The target, a lipocalin-like domain-containing protein from a Bacteroidales bacterium: MNPFTKLIFLCSILAIMASSCDDEPIETDPAKAILGKWILIEMRGMGTIKIKPNGSYIEYLKDGIMRRYDALDKEMKYTIYYFADSTLNVRIAYFEEDGTELWQKYLFKFSDKNSILTTDMSPWADAMFDVFVEKRIE

The starting design, a helical minibinder of 69 residues: MRERIYRIFMELPPEEAIEELEEVKEGLERTIVEAKRRGLSDEDAADLYRLVDHTIILLKYIRAELAAQ

Structure prediction before any mutation:
Amino acid sequence: MNPFTKLIFLCSILAIMASSCDDEPIETDPAKAILGKWILIEMRGMGTIKIKPNGSYIEYLKDGIMRRYDALDKEMKYTIYYFADSTLNVRIAYFEEDGTELWQKYLFKFSDKNSILTTDMSPWADAMFDVFVEKRIE
Amino acid sequence: MRERIYRIFMELPPEEAIEELEEVKEGLERTIVEAKRRGLSDEDAADLYRLVDHTIILLKYIRAELAAQ
Repeated sequence: MNPFTKLIFLCSILAIMASSCDDEPIETDPAKAILGKWILIEMRGMGTIKIKPNGSYIEYLKDGIMRRYDALDKEMKYTIYYFADSTLNVRIAYFEEDGTELWQKYLFKFSDKNSILTTDMSPWADAMFDVFVEKRIE
Repeated sequence: MRERIYRIFMELPPEEAIEELEEVKEGLERTIVEAKRRGLSDEDAADLYRLVDHTIILLKYIRAELAAQ
């Protein structure tokens, strides 16, 4: 085996290793991509408000469970969510006295290798803020 | 109501804004309870709830900024 053949073989091995690292696919299933912890960094609507990290976070768990940690009050609150028809659906309130549930529907977009989540409720709600930008922290 | 909440957030000094937004939040919460007794629709309840939720987010923002001073 001549030196040139050895070099080509070694370069091929390195290219395969680098290609394998570079070829790892970005998750395309929203129900998997949303899992983890996120912080709100921006709200849009009547104006744009940029929010600095303050210890609070949103966590999407498997099995359609989500929770919000409020660092100011040191409280964790749980609710439920699901994906349907290319929308994210979150239960925003539950009234125990009559069992009424209030749900909010969002358009959603993952960007920056699924590290940014942008949600937009404007098709279904006329709210003070209707677009929310969240950054993954875990 | 949302214009009032937003103006309070944008225009008042932080300590005054917190006080005013807490009063607004409490008033909205009472309104939700009373409106539910009167048969408020689910859509109208959701609108009021979103106002409360967004007011809470603004309160958290202001308090975080004060704590950073």

The site is largely greasy. The target's strands contribute M43, I49, I92, F95 and L102, along with polar Q104, and its loops add M46, M121, M128 and F129. Acidic residues, including D70, D98 and D126, dot the same surface. The binder meets it mainly with its first and third helices.

Every structure and binding effect here is a computed prediction, and none comes from experiment. Each round mutates the template, meaning the best design so far, and is judged against it.

Round 1 is R2A+Y61F. On the binder's first helix, R2 lies against the target's M46 and M128 and holds D126 by a salt bridge and a backbone hydrogen bond. On the third, Y61 touches the target's I49 and I51. With R2A+Y61F, predicted binding weakens sharply. The variant finds no reliable placement. Losing arginine's charge and reach is a plausible cause, but the missing tyrosine hydroxyl could matter too.

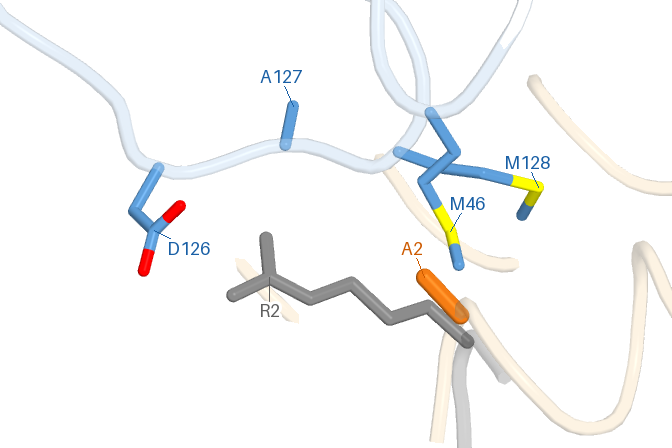
R2A overlaid on the earlier pose near M46, D126 and M128, with the old side chain gray, the new one orange and target residues blue. The close-ups each come from a single predicted structure, whose polar contacts are dashed; some don't hold up in repeat predictions, and the text doesn't count them.

Round 2 tries E3S+A45I. The binder's E3 rests on the target's M46, while A45, on the third helix, grazes the target's L102. The variant is one to drop, as it is predicted to bind far worse. Its position on the target becomes uncertain. Serine may be too short to cover M46, or isoleucine too bulky for its gap.

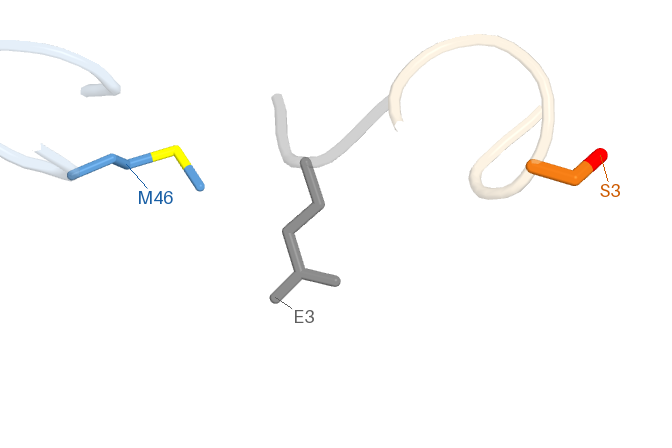
E3S overlaid on the earlier pose, beside the target's M46.

Round 3 makes E65K near the end of the third helix, where the glutamate only brushes the target's K52. Judged against the template, this variant's predicted hold is much looser. No trustworthy pose emerges. Putting a positive charge near K52 may turn attraction into repulsion, though so faint a contact hardly explains so large a loss.

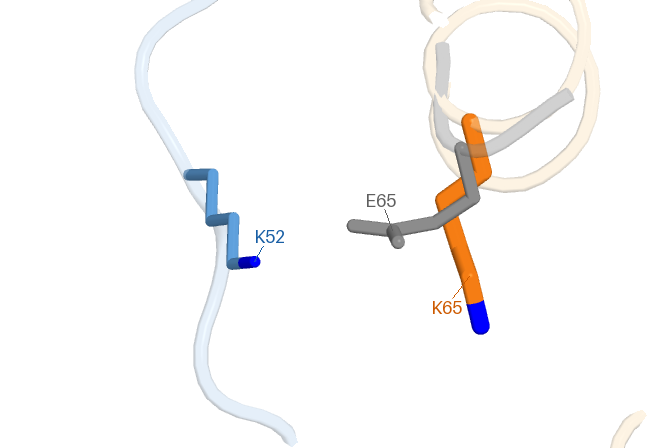
E65K and the target's K52.

Round 4 is R2M alone, replacing the arginine that bridges to the target's D126 and lies along M46 and M128. According to the prediction, R2M makes the binder far worse at holding the target. Again, it cannot be placed with confidence. Methionine keeps much of the length but loses the polar tip, which suggests that greasy contact is not enough beside D126.

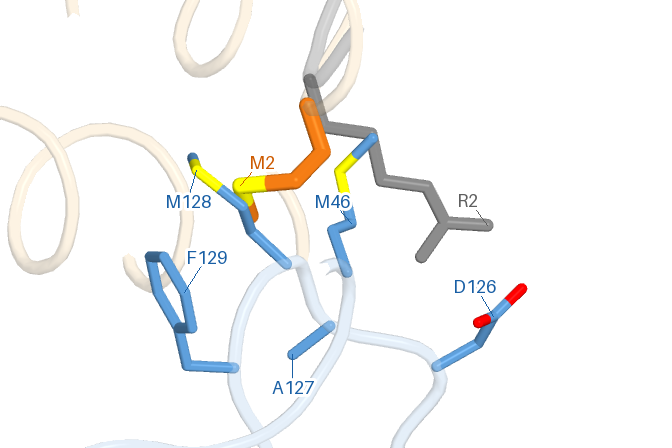
R2M overlaid on the earlier pose, near the target's M46, D126 and M128.

Round 5 brings H54L to the middle of the third helix, where histidine sits against the target's F129 and F132. If the binder takes H54L, the complex is expected to form much less readily. The model offers no dependable arrangement. Leucine looks a natural partner for phenylalanines, so the loss hints that this spot needs something polar.

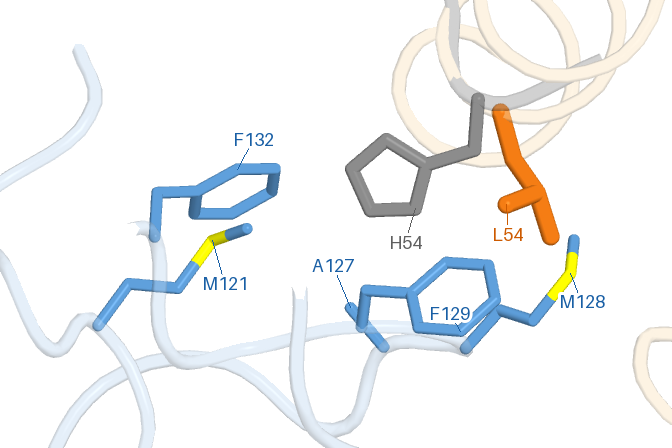
H54L overlaid on the earlier pose, near the target's M128, F129 and F132.

Round 6 changes the same histidine, next to the target's F129 and F132, through H54Q. With H54Q, predicted binding improves, and this becomes the template. Glutamine gives up F132 but lies against the target's M128 and F129 and hydrogen-bonds to the backbone of both. A slim, flexible amide can probably reach polar atoms that the loop's greasy side chains surround. The binder's R2 and R50 also pick up the target's A127, while R2 loses its hydrogen bond to the D126 backbone.

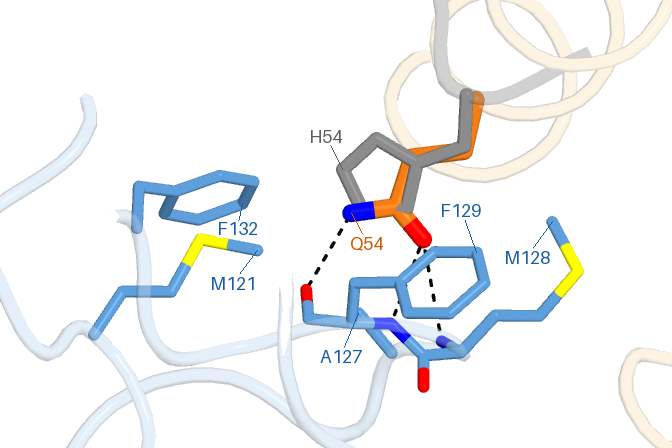
H54Q with the target's M128, F129 and F132.

Round 7 pairs R2L+F9H on the first helix. R2 now touches the target's M46, bridges to D126 and hydrogen-bonds to the A127 backbone, while F9 leans on the target's I49. This variant is a drop, with far worse predicted binding. Leucine touches A127 and M128 but makes neither polar link, and histidine hardly reaches I49. Either loss could be responsible.

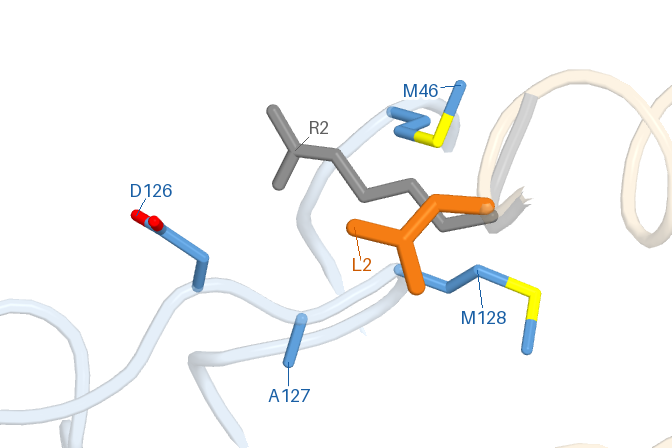
R2L among the target's M46, D126, A127 and M128.

Round 8 is I5F+R50W. The binder's I5 touches the target's M128. R50, on the third helix, hydrogen-bonds to the target's Q104 and lies along M121, A125 and A127. Compared with the template, the modelled grip is much looser. Tryptophan keeps the Q104 bond and adds I92, but phenylalanine finds no lasting partner. The binder's R2 also loses A127, and E3 loses M46. The larger side chains may be prying the first helix away, though neither can be blamed alone.

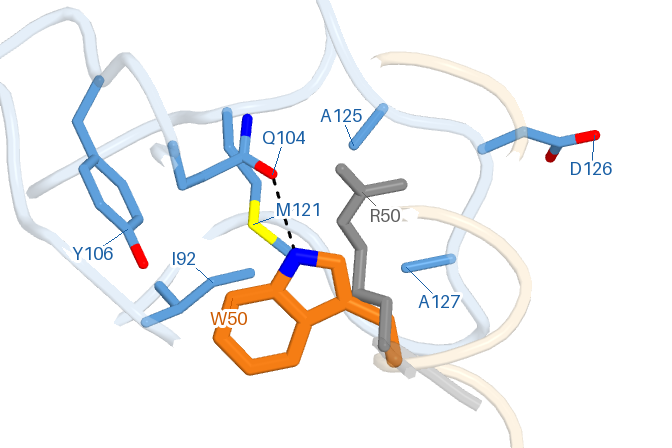
R50W with the target's I92, Q104, M121 and A127.

Round 9 tests F9M+R50F, changing the binder's ring on the target's I49 and the arginine bonded to the target's Q104. The prediction has this pair making the binder far worse at holding on. No convincing pose is found. Phenylalanine cannot supply the Q104 hydrogen bond, and methionine may cover I49 less well, but the effects cannot be separated.

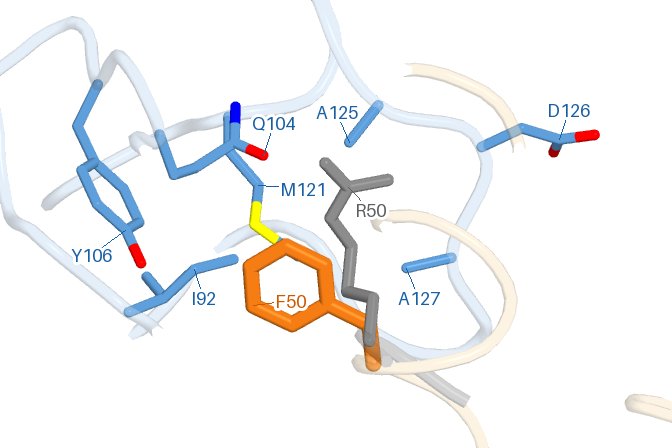
R50F near the target's I92, Q104 and M121.

Round 10 combines K36R+Y49M. On the second helix, K36 touches the target's F95 and forms a salt bridge with D98. On the third, Y49 contacts the target's I92, A93 and L102 and hydrogen-bonds to the I92 backbone. With both in place, the complex is expected to form more readily, so both enter the template. Arginine keeps lysine's partners, while methionine retains only A93. The binder's R2 and R50 also lose links to the target's A127. The contacts thin out, so they do not explain the gain.

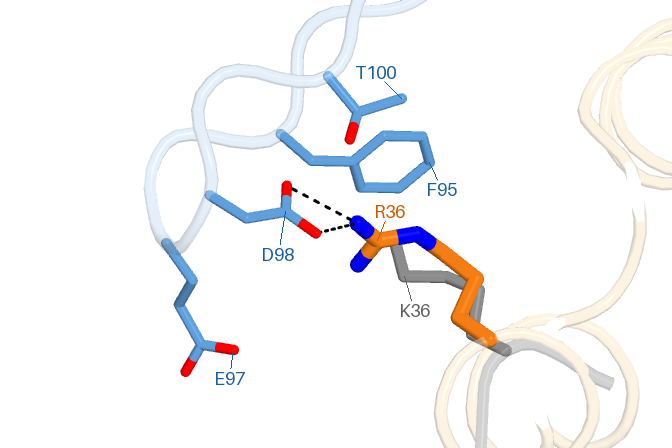
K36R beside the target's F95, E97 and D98.

Round 11 is R50H, replacing the arginine that bonds to the target's Q104 and touches M121 and A125. With R50H, computed binding improves, and the mutation is kept. Histidine preserves the Q104 bond and nestles against I92, Q104 and M121. The binder's D47 gains a hydrogen bond to the target's D126 backbone, and R2 regains one to A127, though a few packing contacts fade elsewhere. A compact ring that can still hydrogen-bond may let the helix settle better.

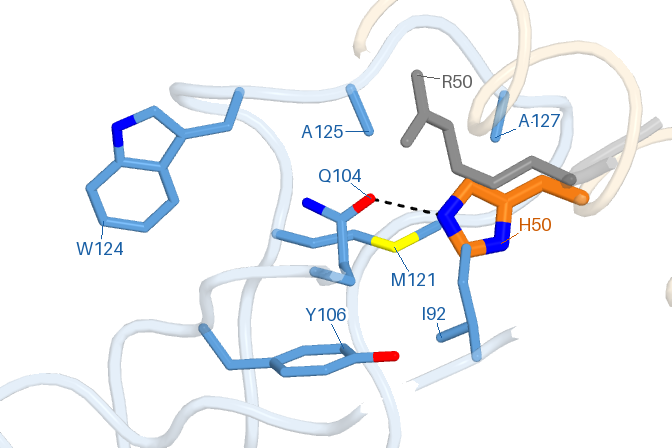
R50H with the target's I92, Q104 and M121.

Round 12 makes Y61N, where the binder's tyrosine rests on the target's I49. The variant is one to discard, predicted to bind far worse. Asparagine has no consistent contact, and the binder adopts a different pose. The large ring probably helps anchor this end of the third helix.

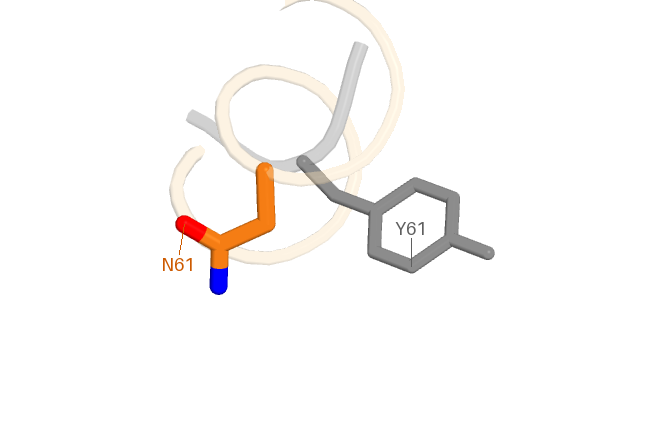
Y61N, with the old binder overlaid on the new pose and no target residue close enough to draw.

Round 13 tries R2K+I32F. R2 touches the target's M46, bridges to D126 and bonds to the A127 backbone. I32, on the second helix, has no persistent partner in this template. Against that template, the variant's predicted hold is firmer, and both mutations carry forward. Lysine keeps the salt bridge and lies on M46, A127 and M128, while phenylalanine reaches the target's F95. The binder's H50 loses I92. The new pairing of aromatic rings is an appealing explanation, but it is not tested alone.

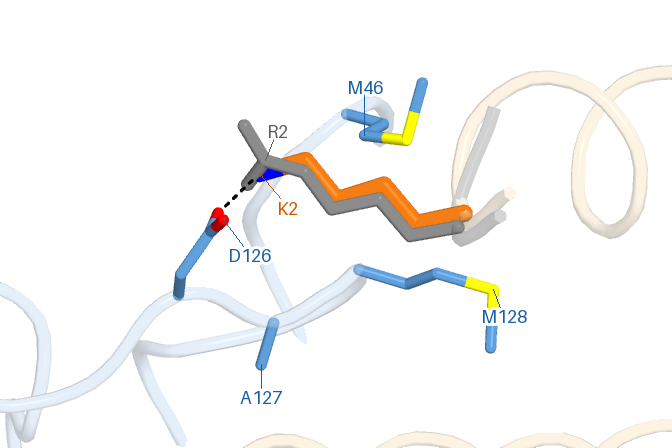
R2K with the target's M46, D126, A127 and M128.

Round 14 is Q54Y, replacing the glutamine bonded to the backbone of the target's M128 and F129. According to the prediction, Q54Y leaves the binder far worse at holding the target. No pose can be trusted. Tyrosine is probably too long and rigid to reproduce those bonds. Together with the leucine result, this suggests a place for a modestly sized polar residue.

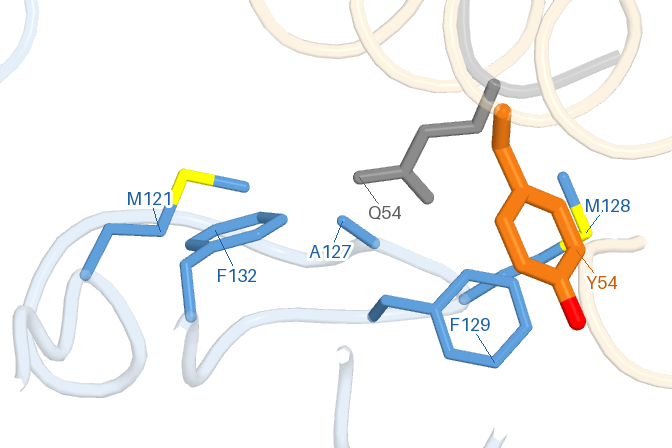
Q54Y overlaid on the earlier pose, near the target's M128 and F129.

Round 15 makes K60Y on the third helix, where lysine bridges to the target's D70 and D73 and touches L72. If the binder takes K60Y, the complex is expected to form much less readily. Tyrosine keeps L72 but loses the salt bridges, so positive charge is likely what this acidic patch rewards.

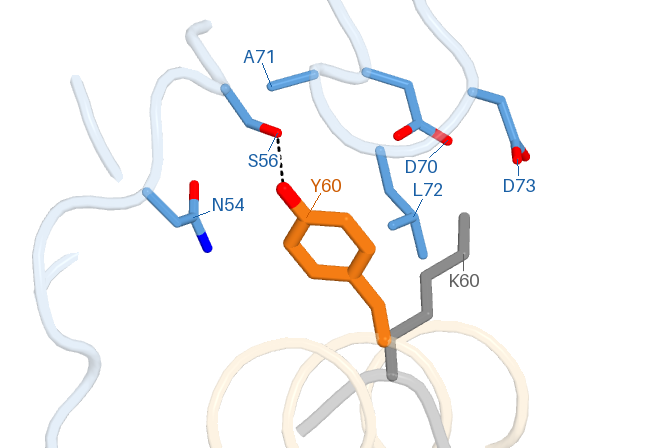
K60Y with the target's D70, L72 and D73.

Round 16 is R36E+A46V. The binder's R36 touches the target's F95 and bridges to E97 and D98, while its A46 skims the target's I92, L102 and Q104. With R36E+A46V, predicted binding weakens. Valine makes fuller contact with I92 and L102, and the binder's H50 gains A127. Glutamate keeps F95 but trades the salt bridges for a like charge near E97. That reversal probably outweighs the added packing, although valine's own effect is unknown.

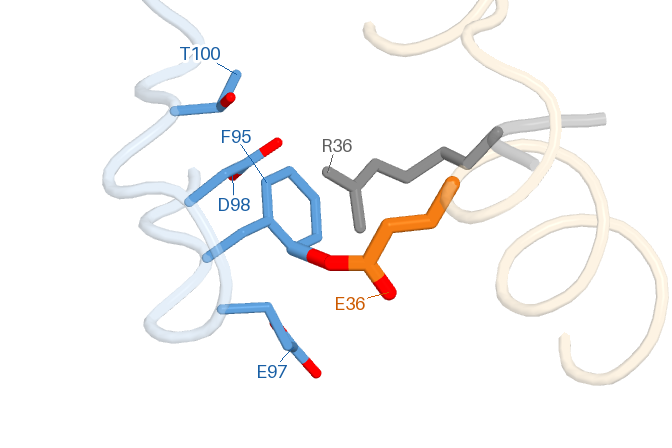
R36E beside the target's F95, E97 and D98.

Round 17 tests K2H, where lysine bridges to the target's D126 and touches M46, A127 and M128. The variant brings no real predicted gain or loss, so lysine stays. Histidine lies against D126, A127 and M128 without a salt bridge. The binder's D47 gains the target's A125, while Q54 loses its packing against M128. The salt bridge therefore seems dispensable here, provided the side chain stays polar.

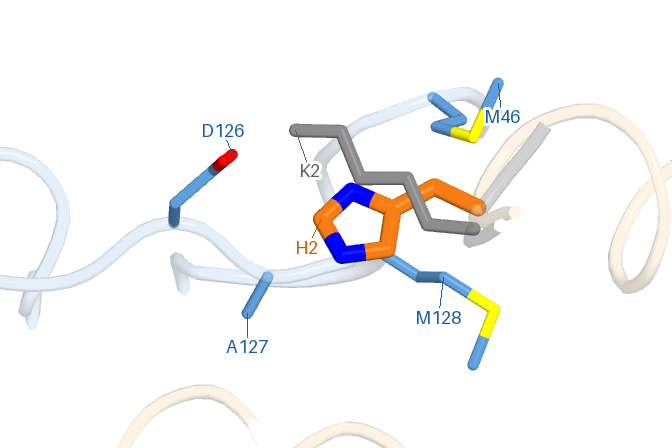
K2H with the target's M46, D126, A127 and M128.

Round 18 makes Y6F on the first helix, where tyrosine rests against the target's M46 and F129. Judged against the template, the predicted hold is much looser. Phenylalanine keeps no steady partner, and the binder's K2 loses M46, A127 and M128. The binder's E29 and V33 now touch the target's F95 and D98, and its K25 nears the like-charged K77. The binder appears to shift, although no listed contact explains why the hydroxyl matters so much.

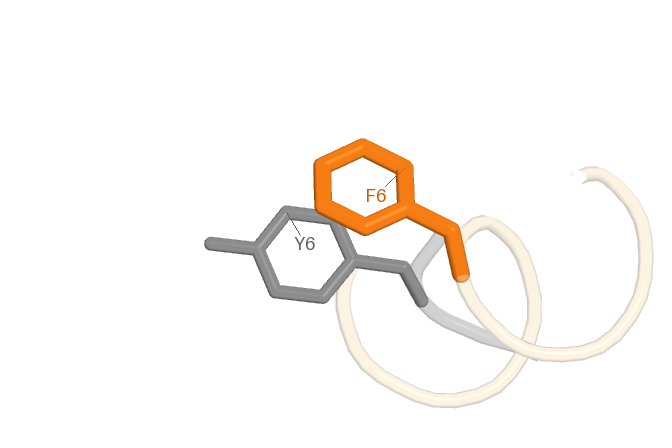
Y6F, with the old binder overlaid on the new pose and no target residue close enough to draw.

The best design comes from round 13 and carries R2K+I32F+K36R+Y49M+R50H+H54Q. It is predicted to bind far better than the start, with a confidently modelled interface.

Its sequence: MKERIYRIFMELPPEEAIEELEEVKEGLERTFVEARRRGLSDEDAADLMHLVDQTIILLKYIRAELAAQ

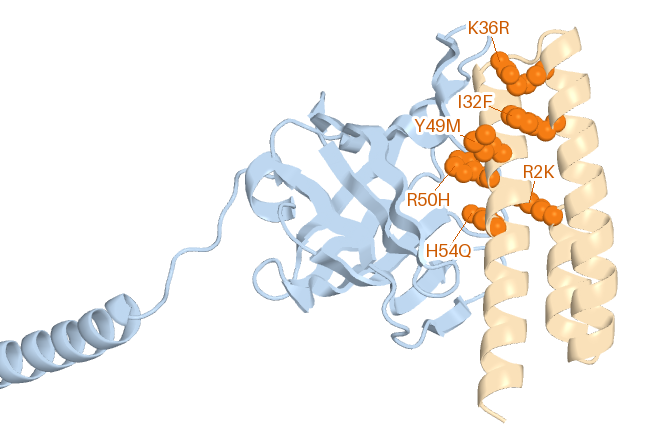
The final complex, with the target pale blue, the binder pale orange and side chains that differ from the start as orange spheres.

For this target, the predictions favor greasy contact held in place by well-fitted polar groups. At the center, they favor glutamine at binder position 54, bonding to the backbone of the target's M128 and F129, and histidine at 50, bonding to Q104. Binder position 2 does best with a polar residue such as lysine or histidine beside the target's D126. Positive charge suits position 60, facing the target's D70 and D73, and probably 36, facing E97 and D98.

Around these, the predictions favor keeping the binder's Y6 on the target's M46 and F129, and its Y61 on I49. The binder's I5, F9, F32 and M49 add hydrophobic cover, though none is tested alone. The changes to avoid are leucine or tyrosine at 54, a purely greasy residue at 2, tyrosine at 60, lysine at 65, asparagine at 61 and even the seemingly mild removal of the hydroxyl at 6.